This design run started from a small helical protein, 93 residues long, placed against HicA, the toxin half of a bacterial toxin-antitoxin pair, here from Pseudomonadota. Every structure, contact and ranking below came from computer models, and none has been checked at the bench.

The target sequence: MKVRHKSTLHAVFRRPTHGGIVFAEIESLIVALGGEVREGAGSRVAFELNGSRRYLHRPHPGKDAKKYQVEEVREWFIELGVTP

The starting binder: QQEIAQEIAQEVAQELAQDAAASSVPAGADEVAQEYAEMFYDEFGGNELARSAFLLAFRLLRENMPESDDEDVDEFFYRLMRALRRRLRRYLQ

Predicted complex (target, then binder):
């Protein structure tokens, strides 16, 4: 896994929750972990990893994931056993 | 299965109603609740217990909490889904 993706993974797990993570970097991280990112209706995105699925909305306007979205991804990674 | 959904919904509604940070239901939540219910249903592989618990919990929150213009609709539903996931795991088959 590339240094960039490890950096994103560490950022997802930072406490207090990080507000400056670019949503596309989370998408890239999920793909790097062997997952899939699928486009849904409107801004909806389906993330699939290790047989598990989660839905988020791409931020608009702007590019940064909202803090609650980072928390959702973190909790999902914990459930899947993904750690930095 | 209906009894389990009711039990989960009551526990979640109590938890969120007692949370000072989530003491209101955002305006416009009714308009998107079914969309989130479908997302949650799909997240559990098409599980009716998950959908039922979601809708019952949301109804209980609507009945027991004031409405607010200042609450983020998406954040509210993600918080609700998070609480529901924690309880639904006890009923994995």
């Amino acid at each position: 896994m590339k240094v960039r993706h490890k950096s994103t993974l560490h950022a997802v797990f930072r406490r207090p929750t990080h507000g400056g993570i670019v949503f596309a970097e989370i998408e890239s991280l999920i793909v790097a972990l062997g997952g899939e990112v699928r486009e849904g209706a409107g801004s909806r995105v389906a993330f699939e990893l290790n047989g598990s699925r989660r839905y988020l909305h791409r931020p608009h306007p702007g590019k940064d994931a909202k803090k609650y979205q980072v928390e959702e991804v973190r909790e999902w990674f914990i459930e899947l056993g993904v750690t930095p | 299965q209906q009894e389990i959904a009711q039990e989960i919904a009551q526990e979640v509604a109590q938890e969120l109603a007692q949370d000072a940070a989530a003491s209101s239901v955002p305006a416009g939540a009714d308009e998107v609740a079914q969309e989130y219910a479908e997302m949650f249903y799909d997240e559990f592989g098409g599980n009716e217990l998950a959908r039922s618990a979601f809708l019952l919990a949301f109804r209980l929150l609507r009945e027991n909490m004031p409405e607010s213009d200042d609450e983020d609709v998406d954040e509210f539903f993600y918080r609700l889904m998070r609480a529901l996931r924690r309880r639904l795991r006890r009923y994995l088959q």

Two of the binder's helices did the work. Helix 2 lay along the target's strands, a patch rich in positive charge. There, the binder's Glu35 paired with the target's Arg44, Glu43 paired with Arg54, Met39 sat against Arg44 and Tyr55, Tyr36 rested on His57, and Asp42 leaned on Tyr55.

Helix 4 faced a target helix with the opposite character, lined with glutamates. The binder's Arg82 formed salt bridges with the target's Glu71 and Glu75, Arg85 with Glu72, and Arg89 with Glu79. Tyr78 nestled among Leu56, Tyr68 and Glu72 and hydrogen-bonded to the backbone of Tyr55, while Asp74 and Glu75 touched Tyr68. Both proteins have a Glu71 and a Glu75, so the owner is always stated where it matters.

## Variant 1: Glu35Gln, Asp42Trp and Glu75Asp

This variant changed three binder contacts at once. On helix 2, Glu35 held the target's Arg44 through a salt bridge and Asp42 touched Tyr55. On helix 4, Glu75 lay against Tyr68.

The trio underperformed the starting design in silico by a wide margin, so the starting design remained the working design. The modelled complex was too uncertain to show where the new side chains settled. Losing the negative charge opposite Arg44 may have contributed, but the three mutations cannot be separated.

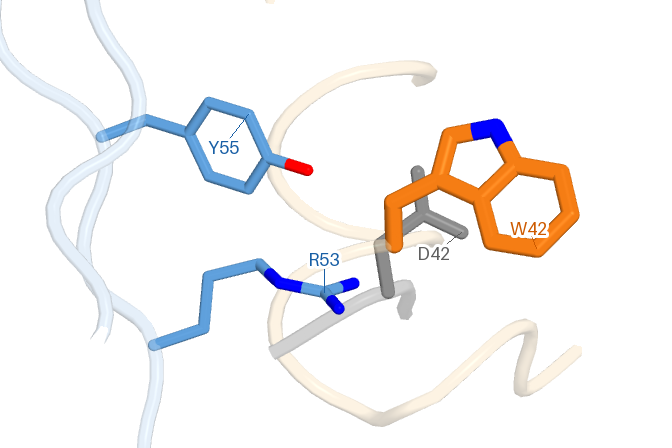
Asp42Trp near the target's Arg53 and Tyr55, with the old side chain in gray, the new one in orange and the target's residues in blue. Dashes in these pictures mark polar contacts in a single prediction; the text follows the consensus of the predictions, so the two can differ.

## Variant 2: Arg85Ser

Arg85, on helix 4, made a salt bridge with the target's Glu72. It also lay against Arg54, a neighbor of the same charge.

Swapping it for serine is expected to reduce affinity, and the working design stayed as it was. No dependable position emerged for Ser85. Serine is short and uncharged, so it could not replace the salt bridge to Glu72; that loss probably outweighed any relief from the crowding of positive charge near Arg54.

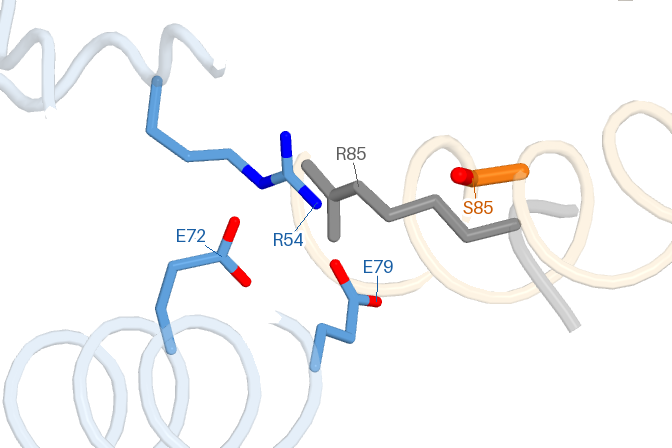
Arg85Ser, with the target's Arg54, Glu72 and Glu79.

## Variant 3: Glu35Lys

Here Glu35 was altered alone. In the working design it lay against the target's Arg44 and formed a salt bridge with it.

The lysine variant underperformed in silico and was not carried forward. Its contacts could not be read with confidence. The likely reason is simple electrostatics: the mutation put a positive charge where a negative one had faced an arginine.

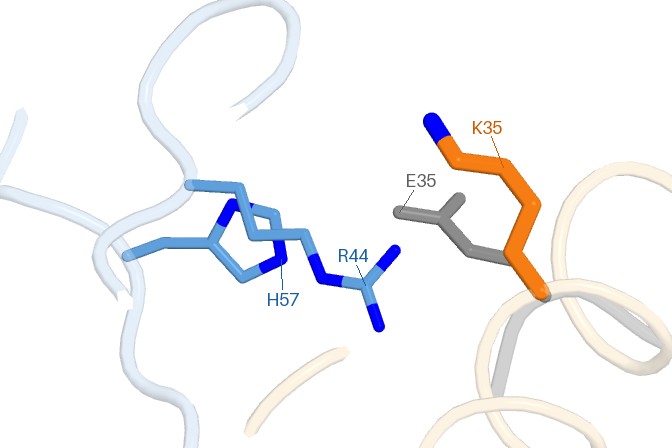
Glu35Lys beside the target's Arg44 and His57.

## Variant 4: Glu35Ala

The same position was tested again, this time with a side chain cut back to a single methyl group. The contact at stake was once more the salt bridge with the target's Arg44.

Affinity is expected to fall with alanine too, so Glu35 was kept. The model gave no trustworthy placement for Ala35. Alanine brings no repulsion, which suggests that losing the glutamate's own contribution was enough to do harm.

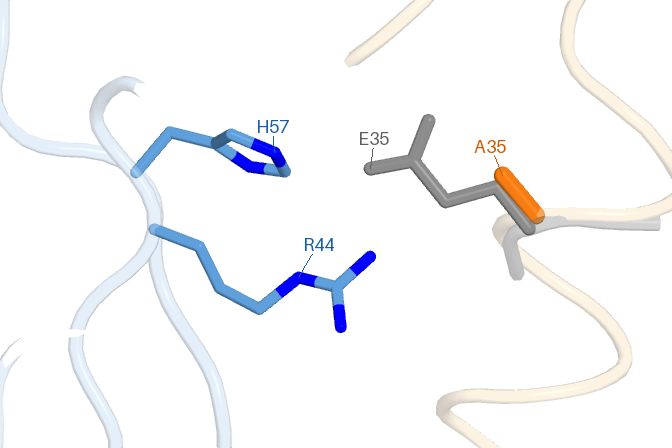
Glu35Ala beside the target's Arg44 and His57.

## Variant 5: Glu35Tyr

A third single mutation at this position replaced Glu35, and its pairing with the target's Arg44, with a large aromatic residue.

This one came out level with the working design: no clear change in predicted affinity, and no replacement. Tyr35 gave up the contacts with Arg44 but rested against the target's His57 and hydrogen-bonded to it. Tyrosine offers both an aromatic ring and a polar hydroxyl, and its new contacts with His57 may have made up for the lost salt bridge.

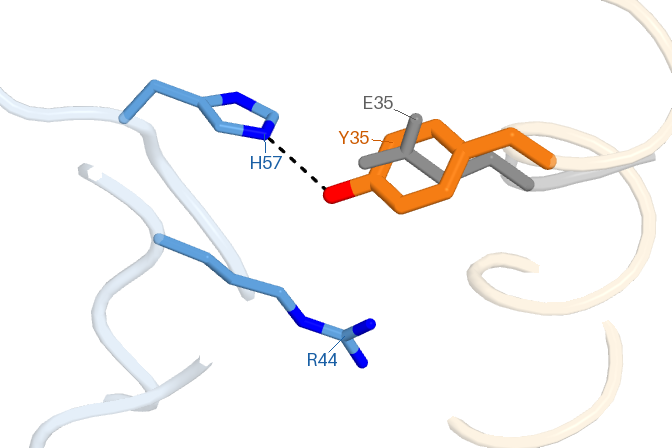
Glu35Tyr beside the target's Arg44 and His57.

## Variant 6: Asp42Met, Glu43Tyr and Glu75Tyr

Three acidic binder residues were replaced together. Asp42 touched the target's Tyr55, Glu43 made a salt bridge with Arg54, and Glu75 lay against Tyr68.

The variant fell far behind the working design in silico and was dropped. None of the three new side chains could be placed reliably. Removing negative charge from a helix that faces arginines is a plausible cause, though the combination does not show which mutation mattered most.

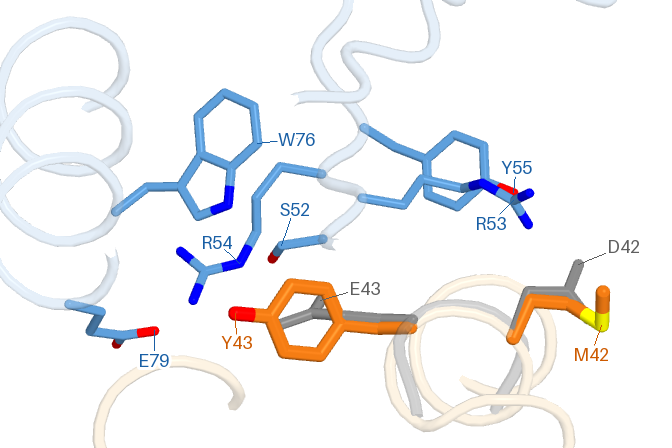
Asp42Met and Glu43Tyr, laid onto the earlier design's pose, near the target's Ser52, Arg53, Arg54, Tyr55, Trp76 and Glu79.

## Variant 7: Asp74Gly

Asp74 sits near the start of helix 4, where it lay against the target's Tyr68. Glycine removes the side chain altogether.

The variant outperformed its parent in silico and became the new working design. Gly74 kept only a slight contact with Tyr68. Elsewhere, the binder's Glu35 gained a hydrogen bond to the target's His57, while Arg82 lost its salt bridge with the target's Glu71 and kept the one with Glu75. The charged aspartate may simply have been a poor partner for an aromatic ring, but the contacts alone do not settle it.

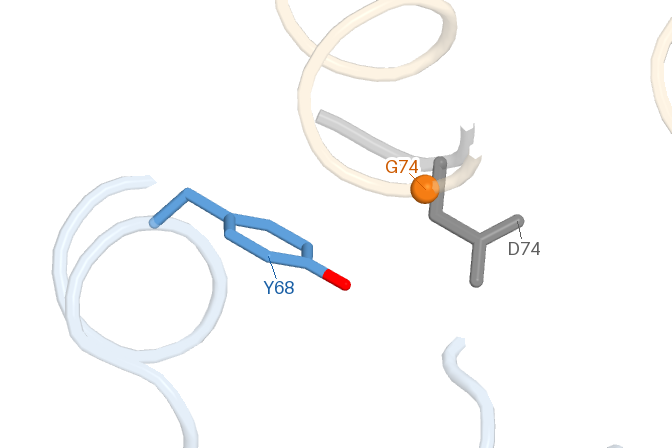
Asp74Gly beside the target's Tyr68.

## Variant 8: Glu75Leu

Next door, the binder's Glu75 also touched the target's Tyr68. This mutation exchanged its charge for a greasy side chain.

Leucine is expected to enhance affinity, and the variant became the working design, carrying both Asp74Gly and Glu75Leu. Leu75 still lay against Tyr68, and the binder's Tyr78 gained a hydrogen bond to the target's Glu75. A nonpolar side chain probably suits the face of an aromatic ring better than a charged one does.

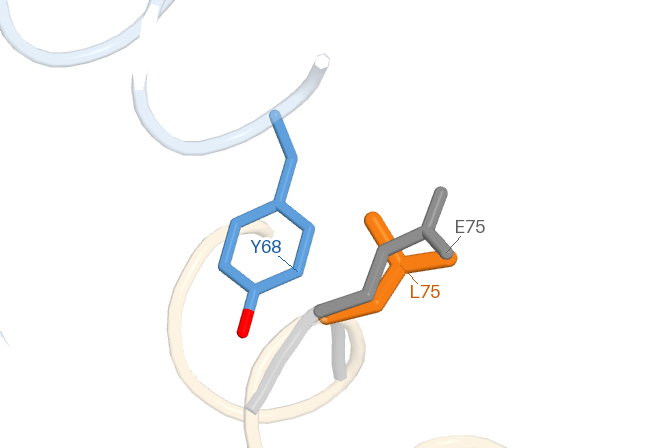
Glu75Leu beside the target's Tyr68.

## Variant 9: Met39Ile, Glu43Met and Arg82Met

By this stage the binder's Met39 touched three target residues, Arg44, Tyr55 and His57. Glu43 held Arg54 in a salt bridge, and Arg82 held the target's Glu75.

Together the mutations are expected to reduce affinity severely, and the working design stood. The new contacts could not be resolved. Two charged residues became neutral here, one on each side of the interface, so the loss of both salt bridges is a reasonable suspect, with the share of Met39Ile unknown.

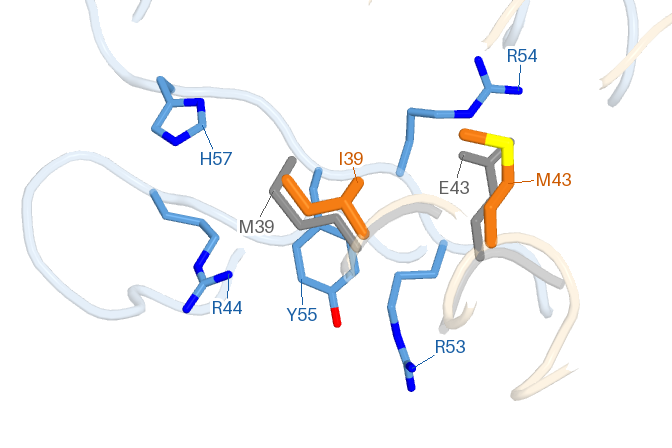
Met39Ile and Glu43Met, laid onto the earlier design's pose, near the target's Arg44, Arg53, Arg54, Tyr55 and His57.

## Variant 10: Met39Ala

This variant altered Met39 alone, trimming the side chain that reached the target's Arg44, Tyr55 and His57.

It underperformed by a large margin in silico, and Met39 was retained. The model could not say with confidence what Ala39 touched. Alanine is much smaller than methionine, so it probably left the space among those three residues poorly filled.

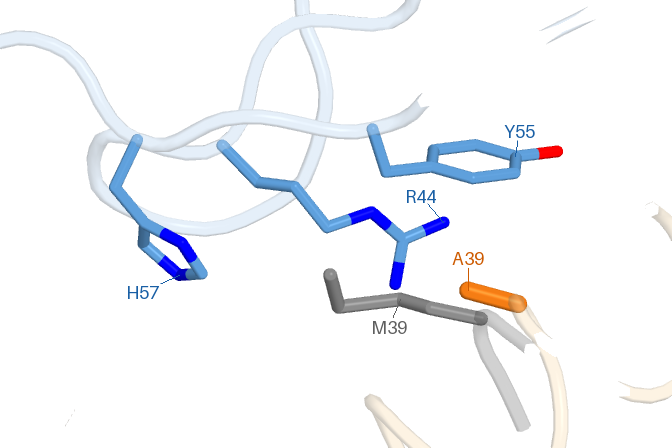
Met39Ala near the target's Arg44, Tyr55 and His57.

## Variant 11: Arg59Gln, Gly74Asp and Leu75Glu

Two of these mutations restored the starting residues at 74 and 75, where Gly74 brushed the target's Tyr68 and Leu75 lay against it. The third fell on helix 3, at Arg59, which had no steady contact with the target.

The variant ranked far below the working design, which went on unchanged. Asp74 and Glu75 both still met Tyr68. Tyr78 regained its contacts with Leu56 and the backbone of Tyr55 but lost its hydrogen bond to the target's Glu75. The result fits the idea that charge is unwelcome beside Tyr68, although Arg59Gln may also have played a part.

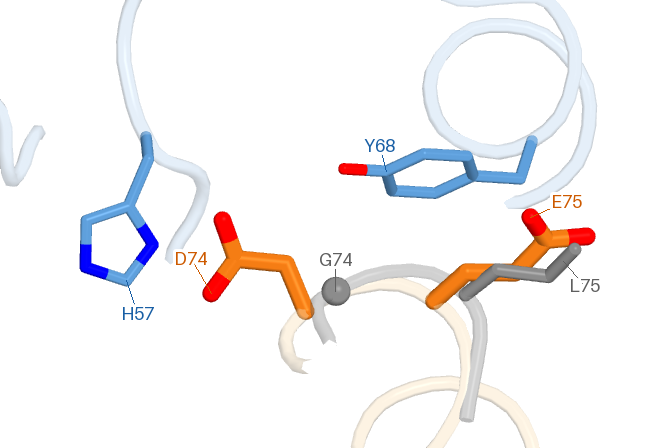
Gly74Asp and Leu75Glu near the target's His57 and Tyr68.

## Variant 12: Tyr41Leu

Tyr41 lies on helix 2 but had no steady contact with the target.

Even so, replacing it is expected to reduce affinity greatly, and the tyrosine stayed. Leu41 did not touch the target either, and the binder's Asp42 even gained a salt bridge with Arg53. The interface contacts therefore do not explain the drop; a role for Tyr41 within the binder's own fold is possible but unproven.

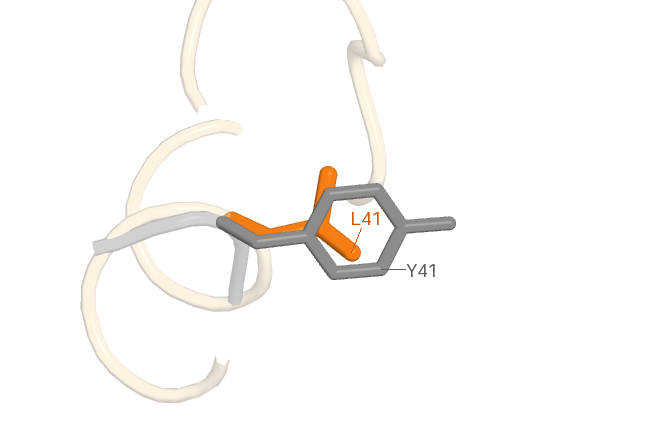
Tyr41Leu, with no target residue close enough to be drawn.

## Variant 13: Glu35Leu, Leu75Gln and Arg82Gln

All three positions were in contact with the target. Glu35 paired with Arg44 and hydrogen-bonded to His57, Leu75 lay against Tyr68, and Arg82 paired with the target's Glu75.

The combination was far weaker by prediction, and nothing was carried forward. Again, the modelled interface was too unsure to interpret. The mutations removed charge from two salt bridges and put a polar group beside Tyr68; any of these could have hurt.

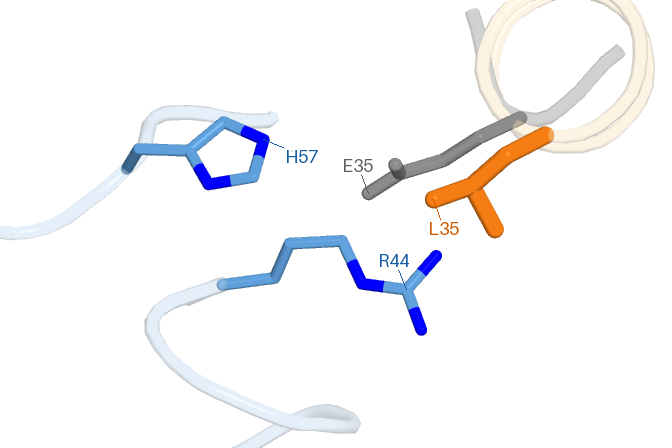
Glu35Leu beside the target's Arg44 and His57.

## Variant 14: Val32Arg, Phe44Gln and Arg82Lys

Val32 and Phe44, both on helix 2, had no steady contact with the target. Arg82, on helix 4, formed a salt bridge with the target's Glu75.

This variant outperformed the working design in silico and took its place. Arg32 formed a hydrogen bond to His57, and Lys82 kept the salt bridge with the target's Glu75 while lying against it. Gln44 stayed clear of the target. Further off, the binder's Asp42 paired with Arg53 and Asp72 with Lys66, while Glu43 came near the like-charged Glu72. The added polar and charged contacts probably helped, but no single mutation can be given the credit.

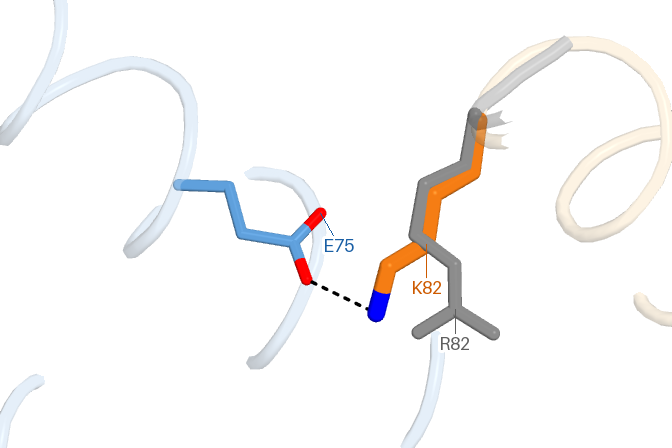
Arg82Lys beside the target's Glu75.

## Variant 15: Glu48Pro

Glu48 sits near the start of helix 3, away from the target.

Proline left predicted affinity about the same, and the working design was kept. Pro48 had no steady contact with the target either, and the interface was otherwise unaltered. Proline is often tolerated in the first turn of a helix, which may be why the mutation passed quietly.

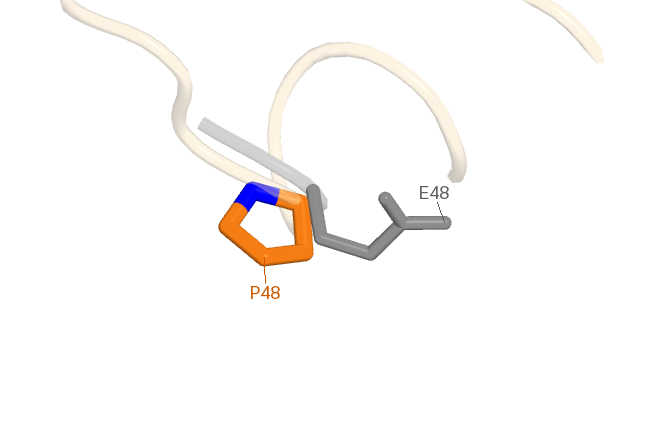
Glu48Pro, with no target residue close enough to be drawn.

## Variant 16: Glu71Pro

The binder's Glu71 lies in the loop leading into helix 4. It did not touch the target, but its neighbor Asp72 made a salt bridge with the target's Lys66.

The variant underperformed in silico by a wide margin and was set aside. Pro71 made no contact of its own, and the salt bridge between Asp72 and Lys66 disappeared. Proline restricts the backbone, so it may have disturbed the loop that positions Asp72.

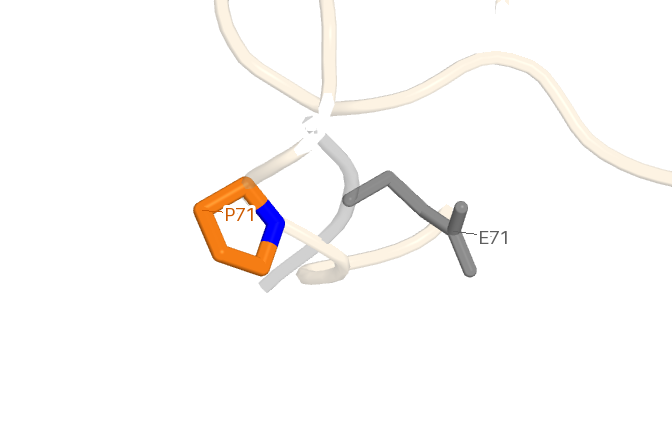
Glu71Pro, with no target residue close enough to be drawn.

## Variant 17: Glu43Leu

Glu43 formed a salt bridge with the target's Arg54, while also lying close to the like-charged Glu72. Here it was changed alone.

Leucine is expected to cut affinity sharply, so Glu43 remained. The model offered no firm position for Leu43. A nonpolar side chain cannot pair with Arg54, and that loss seems to have outweighed any relief from being near Glu72.

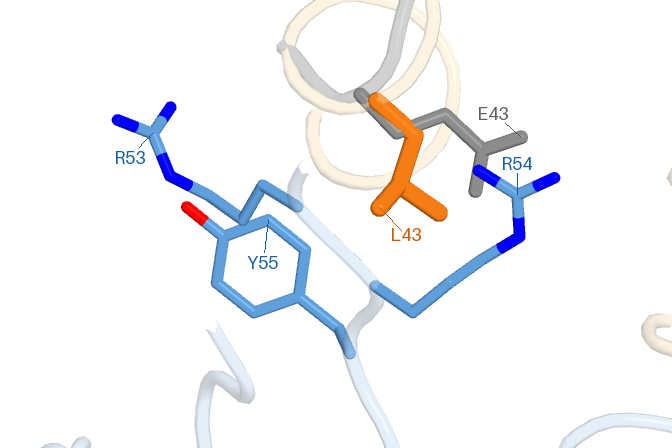
Glu43Leu, laid onto the earlier design's pose, near the target's Arg53, Arg54 and Tyr55.

## The design that came out ahead

The best design was the fourteenth variant, predicted to be far better than the starting point. It carries five mutations: Val32Arg, Phe44Gln, Asp74Gly, Glu75Leu and Arg82Lys.

The final binder: QQEIAQEIAQEVAQELAQDAAASSVPAGADERAQEYAEMFYDEQGGNELARSAFLLAFRLLRENMPESDDEDVGLFFYRLMKALRRRLRRYLQ

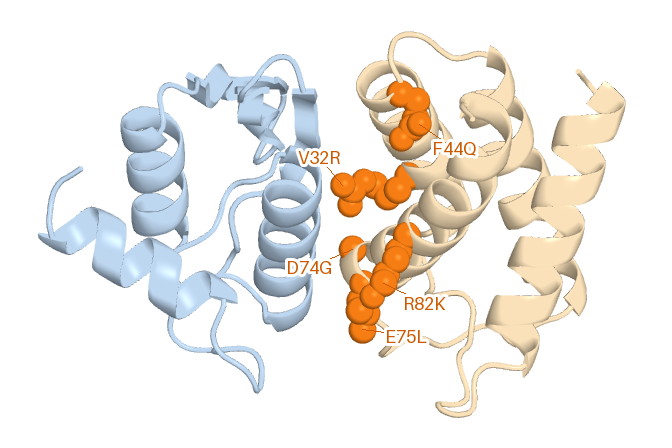
The whole final complex, with the target in pale blue, the binder in pale orange and the side chains that differ from the start as orange spheres.

## What this target wants from a binder

The predictions favor a binder whose charges mirror the target's. Against the strands, that means negative side chains. Glu43, facing Arg54, had the clearest support, since leucine alone was costly there. Glu35, facing Arg44, was better than lysine or alanine, though tyrosine matched it by turning to His57. Asp42 ended up paired with Arg53, but it was replaced only in combination, so its own weight is uncertain.

Against the glutamate-lined helix, the predictions favor positive side chains. Arg85 suited Glu72 better than serine did. At position 82, arginine and lysine both paired with the target's Glu75; the neutral replacements appeared only in poorly ranked combinations.

Between these charged zones, the favored side chains are nonpolar. Met39 filled a spot among Arg44, Tyr55 and His57 that alanine could not. Leucine at 75 suited Tyr68 better than glutamate, and a bare glycine at 74 was preferred to aspartate.

The things to avoid are like charge facing Arg44, neutral replacements for the key salt-bridge residues, and acidic groups crowding Tyr68. Residues away from the interface also deserve care: Tyr41 and Glu71 never touched the target, yet changing either was predicted to be costly.